# Antibody Fv mutants against a histidine kinase

The target is a histidine kinase, possibly a single domain of it: MPQHDATMAFSRPGGEASGRSRSRSRLLDLEHLSRQTMGDRALEQEVLAMFSHHIGAIRDGIAGADEAERRRLAHTLKGSARSVGAFALADCAQRIEVDPFDRASLSRLAALIGEVRDFIAAISR

Starting Fv (H: and L: mark its heavy and light chains, each numbered sequentially, and unprefixed residues are the target's): VH: QITLKESGPTLVKPTQTLTLTCTFSGFPLKEFDLRISWIRQPPGKALEWLASIWITGKKLYNPSLKSRLTVTKDTSKNQVVLTMTNMDPVDTATYYCARLLMKTFDYWGQGTLVTVSS VL: DIQMTQSPSSLSTSVGDRVTITCRASQDIDPDLAWYQQKPGKAPKLLIYDASNLASGVASRFSGSGSGTDFTFTISSLQPEDVATYFCQQYYSNPPTFGQGTKLEIK

Predicted structure:
Amino acid sequence: MPQHDATMAFSRPGGEASGRSRSRSRLLDLEHLSRQTMGDRALEQEVLAMFSHHIGAIRDGIAGADEAERRRLAHTLKGSARSVGAFALADCAQRIEVDPFDRASLSRLAALIGEVRDFIAAISR
Amino acid sequence: QITLKESGPTLVKPTQTLTLTCTFSGFPLKEFDLRISWIRQPPGKALEWLASIWITGKKLYNPSLKSRLTVTKDTSKNQVVLTMTNMDPVDTATYYCARLLMKTFDYWGQGTLVTVSS
Amino acid sequence: DIQMTQSPSSLSTSVGDRVTITCRASQDIDPDLAWYQQKPGKAPKLLIYDASNLASGVASRFSGSGSGTDFTFTISSLQPEDVATYFCQQYYSNPPTFGQGTKLEIK
């Protein structure tokens, strides 16, 4: 299953490219998830499927939402992302919770959600 | 308004099976990573997690107690049921059901004291 | 299992005083730590999650800090309604485990 990790992220040589590759290779911390599920592989797959659906719904709803709803959705996303180990996504959600009209963060959120969902799909075949 | 309430016997004899019901309301059952959990607190001691159940029916048990625990759900009644076999006086505790969301227990029932005594 | 050790086990202090309670984990759990308040005869109430974030509706006099294995819970100015037992909880790894509690009283 994890053989697509190489197709979704750059290699990790010892150079500075590791910083950017490290950011992508940490879209979802699978060791964190394993600690939460006590190594139950079927449960991990179910949690990842639910998470993929959850963040897709937030992406679809947040752009058209008013300030209060954006704060609420961002708060929810921050918590859920941290719970599964999607820490970059959680950090982006935090910025939106603080400033719901930060266009750079909203654009980055949409991109990160897409990347995380693609990663989940790649490892869930 | 989010509520959870434990119900069941308050006195159990050693070796008997304890069955507790958590009745909950006021929150959607489809939230991501939403679990109903059972936690107990022996008098004067730390809280101890027993089990969690997702709305999908997946379950996770405290390994030290797994052989004695069963958790089930009945979503049509908004209930989760805990069964704990072979009760012993050391199992005397207040038993809580709680909502686990985003890894923390954000809403708790009032608790029910279960005494295990001859 | 990750052991959580709180200190002190009890504390008696005056209204208006600053209260500090510590929690130590047997391994690095940063930042997967919560603090709860439990009044006598009542269920715990979540105060702080992710070591330092206030839960919704929680007074600003409560705070959390720390990293790695060592975490601190602070009440900046003790109020009479804060008499309770306080617990930490780790959620870095299942099973979640709790500190033994700190009983806080007013002199």
């Amino acid at each position: 299953m994890p053989q697509h990790d190489a197709t979704m992220a750059f290699s990790r040589p010892g150079g500075e490219a590791s910083g950017r590759s490290r950011s992508r290779s940490r879209l979802l911390d699978l060791e964190h998830l394993s600690r939460q599920t006590m190594g139950d592989r079927a449960l991990e797959q179910e949690v990842l499927a639910m998470f993929s659906h959850h963040i897709g719904a937030i992406r679809d709803g947040i752009a058209g939402a008013d300030e209060a709803e954006r704060r609420r959705l961002a708060h929810t996303l921050k918590g859920s992302a941290r719970s599964v180990g999607a820490f970059a996504l959680a950090d982006c959600a935090q910025r939106i919770e603080v400033d719901p009209f930060d266009r750079a963060s909203l654009s980055r959120l949409a991109a990160l959600i897409g990347e995380v969902r693609d990663f989940i799909a790649a490892i869930s075949r | 308004q989010i509520t959870l309430k434990e119900s069941g016997p308050t006195l159990v004899k050693p070796t008997q099976t304890l069955t507790l019901t958590c009745t909950f309301s006021g929150f959607p059952l489809k939230e991501f990573d939403l679990r109903i959990s059972w936690i107990r607190q022996p008098p004067g001691k730390a809280l101890e997690w027993l089990a969690s159940i997702w709305i999908t029916g997946k379950k996770l048990y405290n390994p030290s107690l797994k052989s004695r625990l069963t958790v089930t759900k009945d979503t049509s009644k908004n209930q989760v049921v805990l069964t704990m076999t072979n009760m012993d006086p050391v199992d005397t505790a207040t038993y809580y059901c709680a909502r686990l969301l985003m890894k923390t227990f954000d809403y708790w029932g009032q608790g029910t004291l279960v005494t295990v005594s001859s | 299992d990750i052991q959580m050790t709180q200190s002190p086990s009890s504390l008696s202090t005056s209204v208006g005083d600053r209260v500090t309670i510590t929690c130590r984990a047997s391994q690095d759990i940063d930042p997967d730590l919560a603090w709860y308040q439990q009044k006598p005869g009542k269920a715990p109430k979540l105060l702080i999650y992710d070591a330092s974030n206030l839960a919704s509706g929680v007074a600003s006099r409560f705070s959390g800090s720390g990293s790695g294995t060592d975490f601190t819970f602070t009440i900046s100015s003790l109020q009479p309604e804060d008499v309770a037992t306080y617990f930490c909880q780790q959620y870095y790894s299942n099973p979640p485990t709790f500190g033994q509690g700190t009983k806080l009283e007013i002199k």

Structures and binding changes are computed, not measured, and reflect how a prediction model judges each mutant's interface.

## 1. L:N94D

L:Asn94 in CDR-L3 pairs its backbone with that of Arg35, hydrogen-bonds to the Gln36 backbone and rests against Met38. By the model's reckoning, the L:N94D mutant is a far weaker binder than the starting design.

The mutant cannot be placed reliably on the target and is dropped. Aspartate has nearly the shape of asparagine, so the likely problem is chemical: an amide that can donate a hydrogen bond becomes a charged group that cannot.

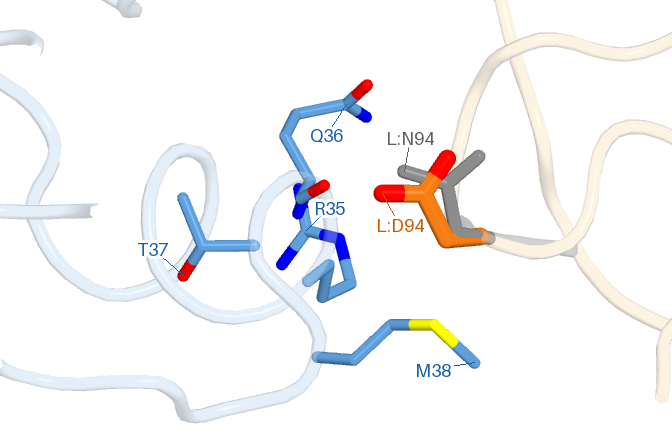
L:N94D laid onto the earlier pose, with the old side chain gray, the new one orange, and target Arg35, Gln36, Thr37 and Met38 blue. Throughout, dashed lines are the polar contacts of just the one model drawn; the text follows the consensus of the predictions, so the two can differ.

## 2. L:Y92R

L:Tyr92 in CDR-L3 hydrogen-bonds through its backbone to Arg35 and Gln36, while its side chain lies against Arg35 and bonds to it as well. Should the binder carry L:Y92R, its predicted affinity falls sharply.

No dependable pose emerges, and tyrosine stays. Losing the aromatic ring probably removes a good partner for Arg35, and a positive charge beside that arginine may add repulsion.

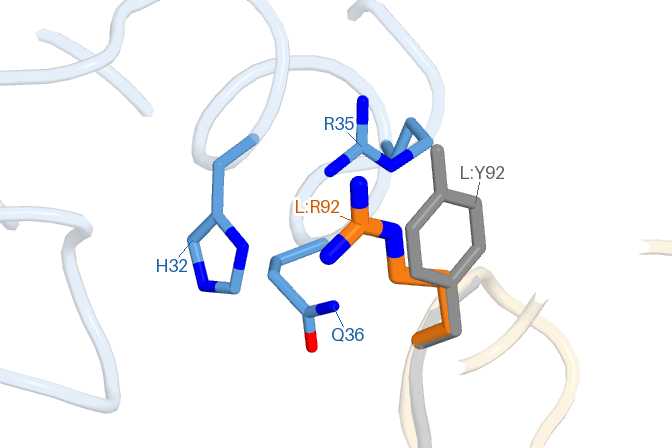
L:Y92R laid onto the earlier pose, with target His32, Arg35 and Gln36.

## 3. H:Y61V

H:Tyr61 in CDR-H2 only grazes Met38. Carrying H:Y61V, the Fv is predicted to bind about as well as the best design so far.

Valine brushes Met38 just as lightly. Elsewhere, H:Lys58 gains a salt bridge with Glu46 and H:Met102 loses contact with Thr76. The position seems too peripheral for its ring to matter, and the mutation is not kept.

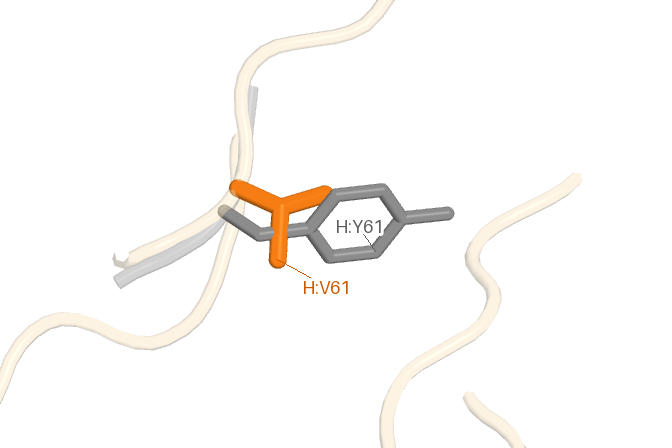
H:Y61V, with no target residue close enough to be drawn.

## 4. H:F32Y

H:Phe32 in CDR-H1 nestles among the helical residues Val47, Met50, Phe51, His54, Ser80 and Val84. Relative to the best design so far, H:F32Y is predicted to be highly detrimental to binding.

The model finds no convincing arrangement for the complex, and phenylalanine is retained. Tyrosine adds only a hydroxyl, which suggests a closely fitted, mostly nonpolar pocket with neither room nor a partner for that group.

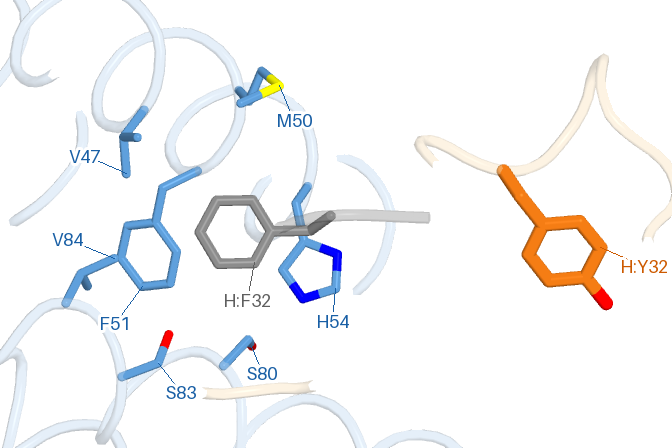
H:F32Y laid onto the earlier pose, among target Val47, Met50, Phe51, His54, Ser80 and Val84.

## 5. H:L60P

H:Leu60 in CDR-H2 leans on Met38, which sits in a target loop. With H:L60P, modelled binding is much looser than in the best design so far.

The mutant's pose is uncertain, and it is set aside. Proline restricts the backbone and lacks an amide hydrogen, so it may distort this stretch of CDR-H2 besides removing leucine's hydrophobic contact.

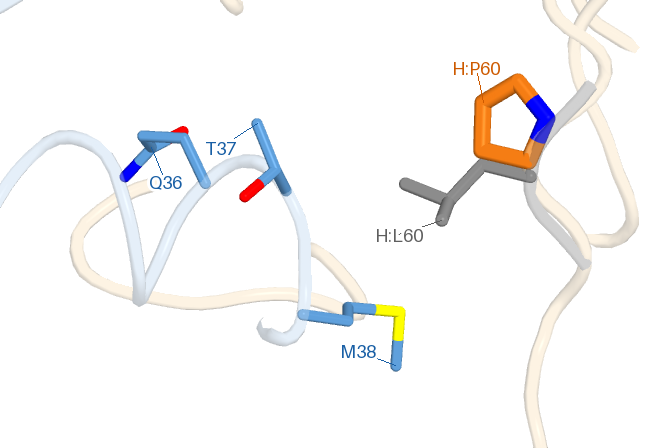
H:L60P laid onto the earlier pose, with target Gln36, Thr37 and Met38.

## 6. L:S93A

L:Ser93 in CDR-L3 sits against Arg35. L:S93A is expected to leave binding essentially as it is.

Alanine keeps the Arg35 contact, and H:Thr56 picks up a contact with Met50. The serine hydroxyl therefore appears to contribute little. The mutation is not carried forward.

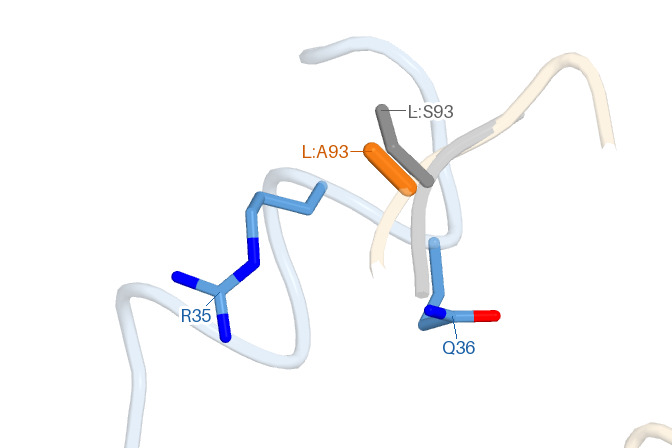
L:S93A beside target Arg35 and Gln36.

## 7. H:T56Y

H:Thr56 in CDR-H2 hydrogen-bonds to Glu46. As the model sees it, the H:T56Y mutant is a weaker binder than the best design so far.

Its placement is too uncertain for new contacts to be read. Tyrosine also has a hydroxyl, but holds it much farther from the backbone, so it may miss Glu46 while its ring crowds the helix. Threonine stays.

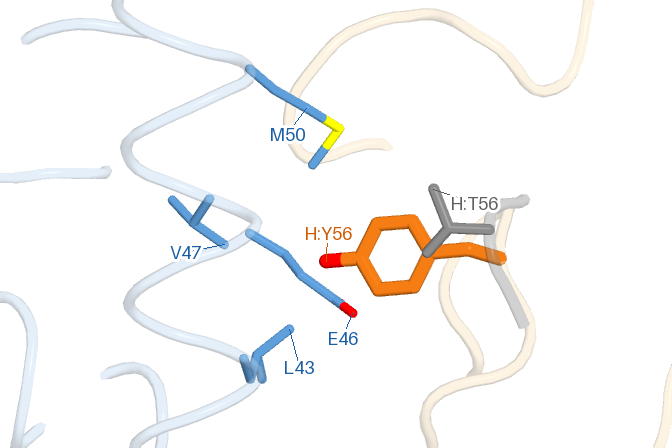
H:T56Y with target Leu43, Glu46, Val47 and Met50.

## 8. L:Y92Q

This mutation puts glutamine in place of L:Tyr92, the CDR-L3 residue that lies along Arg35 and hydrogen-bonds to both Arg35 and Gln36. Should the binder carry L:Y92Q, its affinity is predicted to drop steeply.

The model settles on no clear pose, and the mutant is discarded. Neutral glutamine fares poorly just as arginine does, so charge repulsion cannot be the whole explanation. The shared loss of the tyrosine side chain is the likelier cause.

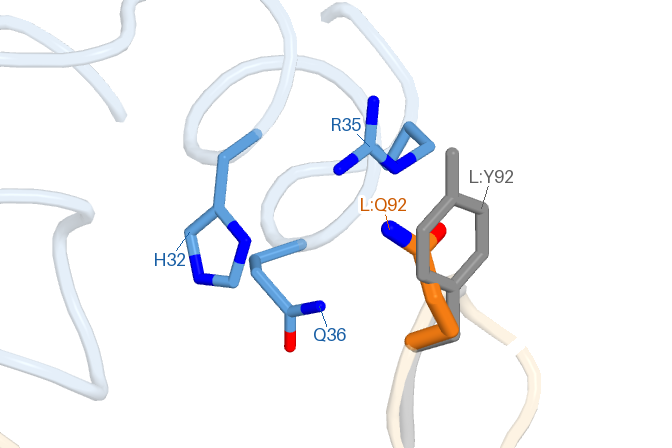
L:Y92Q laid onto the earlier pose, with target His32, Arg35 and Gln36.

## 9. H:M102W

H:Met102 in CDR-H3 lies across Thr76, Gly79 and Ser80 on a target helix. Carrying H:M102W, the Fv is expected to be a stronger binder than the best design so far.

The pose shifts, and tryptophan covers His75, Thr76 and Gly79, while H:Thr56 comes to touch Met50. Glycine has no side chain, so it plausibly leaves a flat patch that a broad indole ring covers better than a slender methionine. The mutation is carried forward.

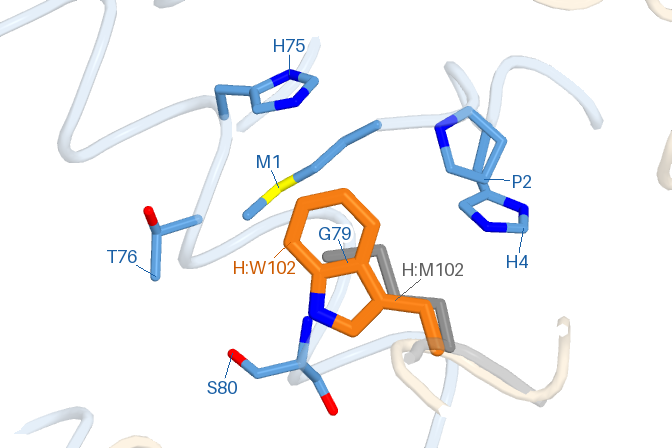
H:M102W with the old binder laid onto the new pose, near target residues including His75, Thr76, Gly79 and Ser80.

## 10. H:K103Q

In the design carrying H:Trp102, its CDR-H3 neighbor H:Lys103 contacts Ser83. Relative to that design, H:K103Q is predicted to benefit binding.

Glutamine keeps the Ser83 contact and adds a hydrogen bond to Gln36. Its amide can both donate and accept hydrogen bonds, which probably suits Gln36, and removing a positive charge near Arg82 may also help. H:K103Q joins H:M102W in the best design so far.

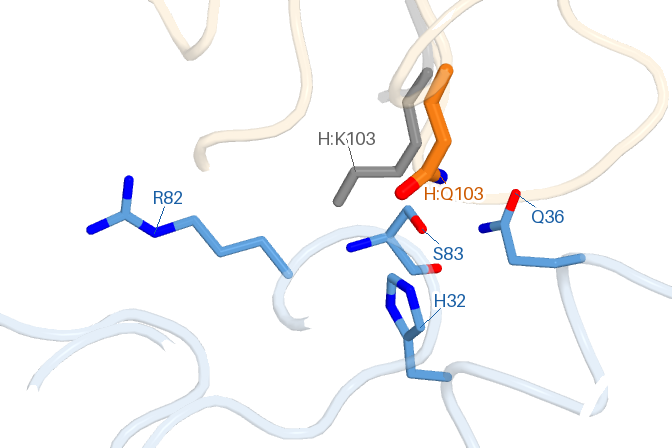
H:K103Q with target His32, Gln36, Arg82 and Ser83.

## 11. H:D33M

H:Asp33 in CDR-H1 touches Ser80 in the current design. With H:D33M, computed binding is on par with the best design so far.

Methionine reaches Val47 instead, the pose moves, and H:Gln103 loses its hydrogen bond to Gln36. The new hydrophobic contact and the lost polar one may roughly cancel. Aspartate is retained.

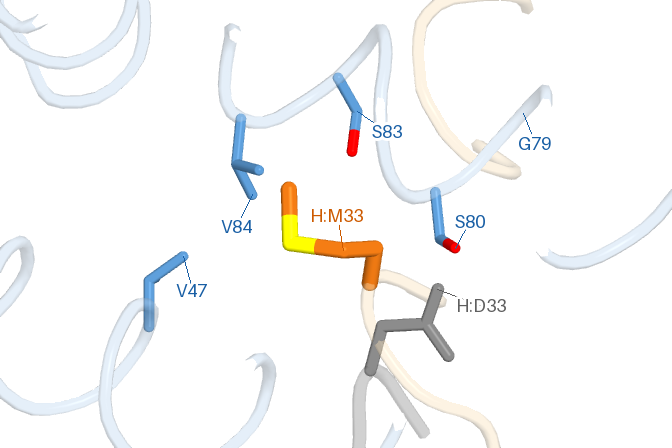
H:D33M with target Val47, Gly79, Ser80, Ser83 and Val84.

## 12. H:F32M

H:Phe32 in CDR-H1 still occupies the pocket formed by Val47, Met50, Phe51, His54, Ser80 and Val84. H:F32M is expected to weaken binding greatly.

In a shifted pose, methionine touches Met50, Phe51, His54 and Ser80 but neither valine. Together with the tyrosine mutant, this suggests that the pocket needs the shape of a phenyl ring as well as its nonpolar character. The mutation is rejected.

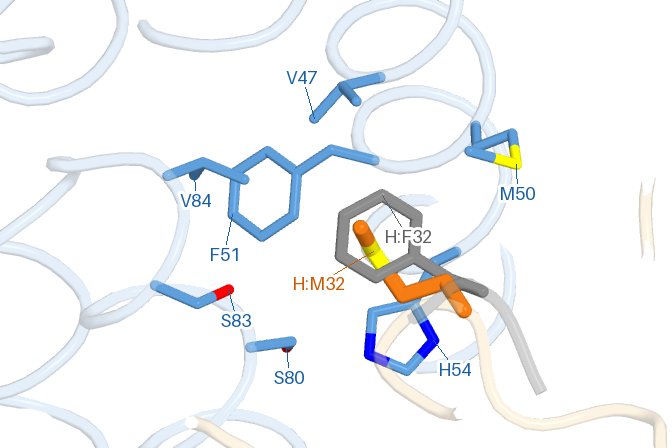
H:F32M among target Val47, Met50, Phe51, His54, Ser80 and Val84.

## 13. H:W54L

H:Trp54 in CDR-H2 presses against Leu43. By the model's estimate, the H:W54L mutant binds far more weakly than the best design so far.

No trustworthy pose results, and tryptophan stays. Leucine is hydrophobic but much smaller, so it may leave a gap against the helix or fail to brace the surrounding binder loops.

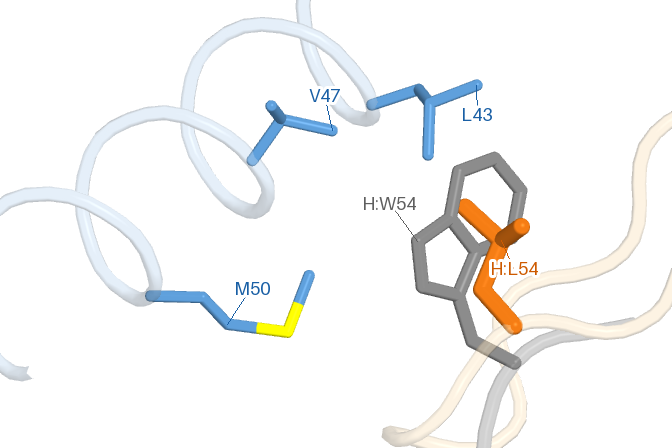
H:W54L laid onto the earlier pose, with target Leu43, Val47 and Met50.

## 14. L:S93Q

L:Ser93, still against Arg35, is here replaced by the longer glutamine. Should the binder carry L:S93Q, its predicted affinity holds about steady.

The pose shifts, but the Arg35 contact persists. Since alanine and glutamine are both tolerated, this CDR-L3 position probably depends little on its side chain. Serine is kept.

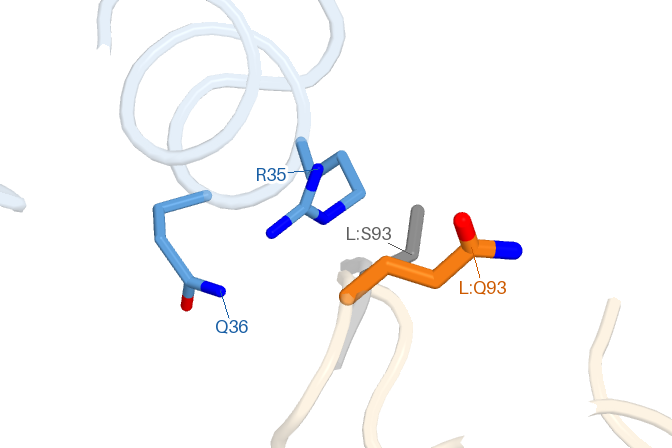
L:S93Q beside target Arg35 and Gln36.

## 15. H:K58L

H:Lys58 in CDR-H2 lies against Leu43 and Glu46. Carrying H:K58L, the Fv is predicted to be a stronger binder than the best design so far.

Leucine keeps those contacts and adds Met50, which H:Trp54 now touches too. The backbone hydrogen bond from L:Tyr91 to Gln36 is lost. Despite Glu46, this helix face is largely hydrophobic, and a branched nonpolar side chain seems to suit it better than a flexible charged one. The mutation is carried forward.

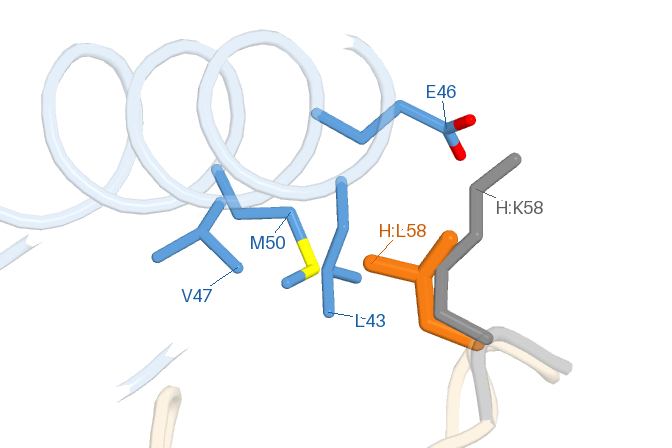
H:K58L with the old binder laid onto the new pose, beside target Leu43, Glu46, Val47 and Met50.

## 16. L:P96Y

L:Pro96 in CDR-L3 makes no consistent contact with the target. Relative to the best design so far, L:P96Y is expected to be beneficial for binding.

Tyrosine hydrogen-bonds to Gln36. The pose shifts, and a backbone hydrogen bond from L:Asp30 to Arg20 disappears. The longer side chain probably spans a gap that proline cannot, though a change in loop shape may also contribute. The mutation is kept.

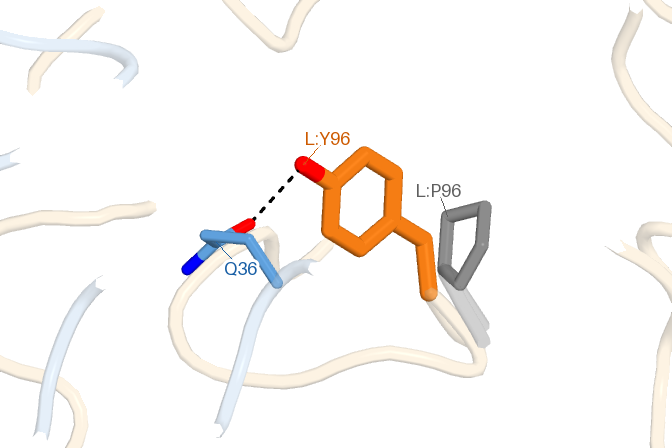
L:P96Y with target Gln36.

## Final design and the target's preferences

The best design overall carries H:K58L + H:M102W + H:K103Q + L:P96Y. It is predicted to bind far better than the starting Fv, and its interface is modelled with confidence.

Final sequence: VH: QITLKESGPTLVKPTQTLTLTCTFSGFPLKEFDLRISWIRQPPGKALEWLASIWITGLKLYNPSLKSRLTVTKDTSKNQVVLTMTNMDPVDTATYYCARLLWQTFDYWGQGTLVTVSS VL: DIQMTQSPSSLSTSVGDRVTITCRASQDIDPDLAWYQQKPGKAPKLLIYDASNLASGVASRFSGSGSGTDFTFTISSLQPEDVATYFCQQYYSNPYTFGQGTKLEIK

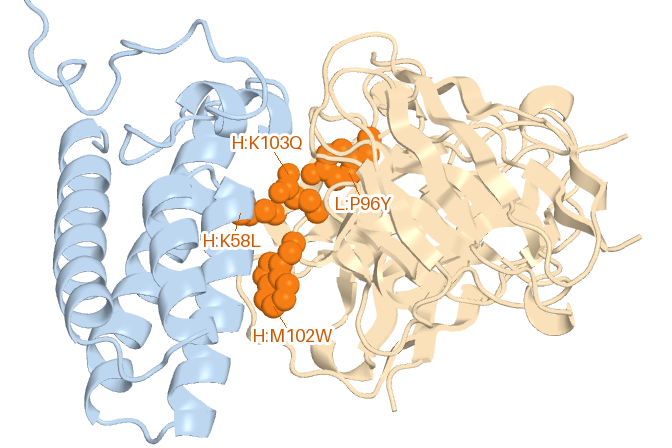
The whole final complex, with the target pale blue, the binder pale orange and the side chains that differ from the start as orange spheres.

Against the target's helices, the predictions favor well-fitted hydrophobic side chains from the heavy chain. H:Phe32 fills the pocket around Met50, Phe51, His54, Ser80 and Val84. H:Trp54 and H:Leu58 cover the face bearing Leu43 and Met50, and H:Trp102 supplies a broad ring over His75, Thr76 and Gly79. At H:56, the small threonine is preferred to tyrosine.

Around Arg35 and Gln36, they favor neutral hydrogen-bonding side chains: L:Tyr92 along Arg35, L:Asn94 at the target backbone, and H:Gln103 and L:Tyr96 reaching Gln36. Nearby, Met38 rests against H:Trp49, H:Leu60 and H:Pro63. The final model also has salt bridges from L:Asp32 to Arg22 and from L:Asp50 to Arg82, though no mutant tests them.

The substitutions tried at H:33, H:61 and L:93 make little predicted difference. The predictions argue against adding a hydroxyl to H:Phe32 or removing its ring, shrinking H:Trp54, placing proline at H:60, trading L:Tyr92 for a flexible polar residue, and turning the amide of L:Asn94 into an acid.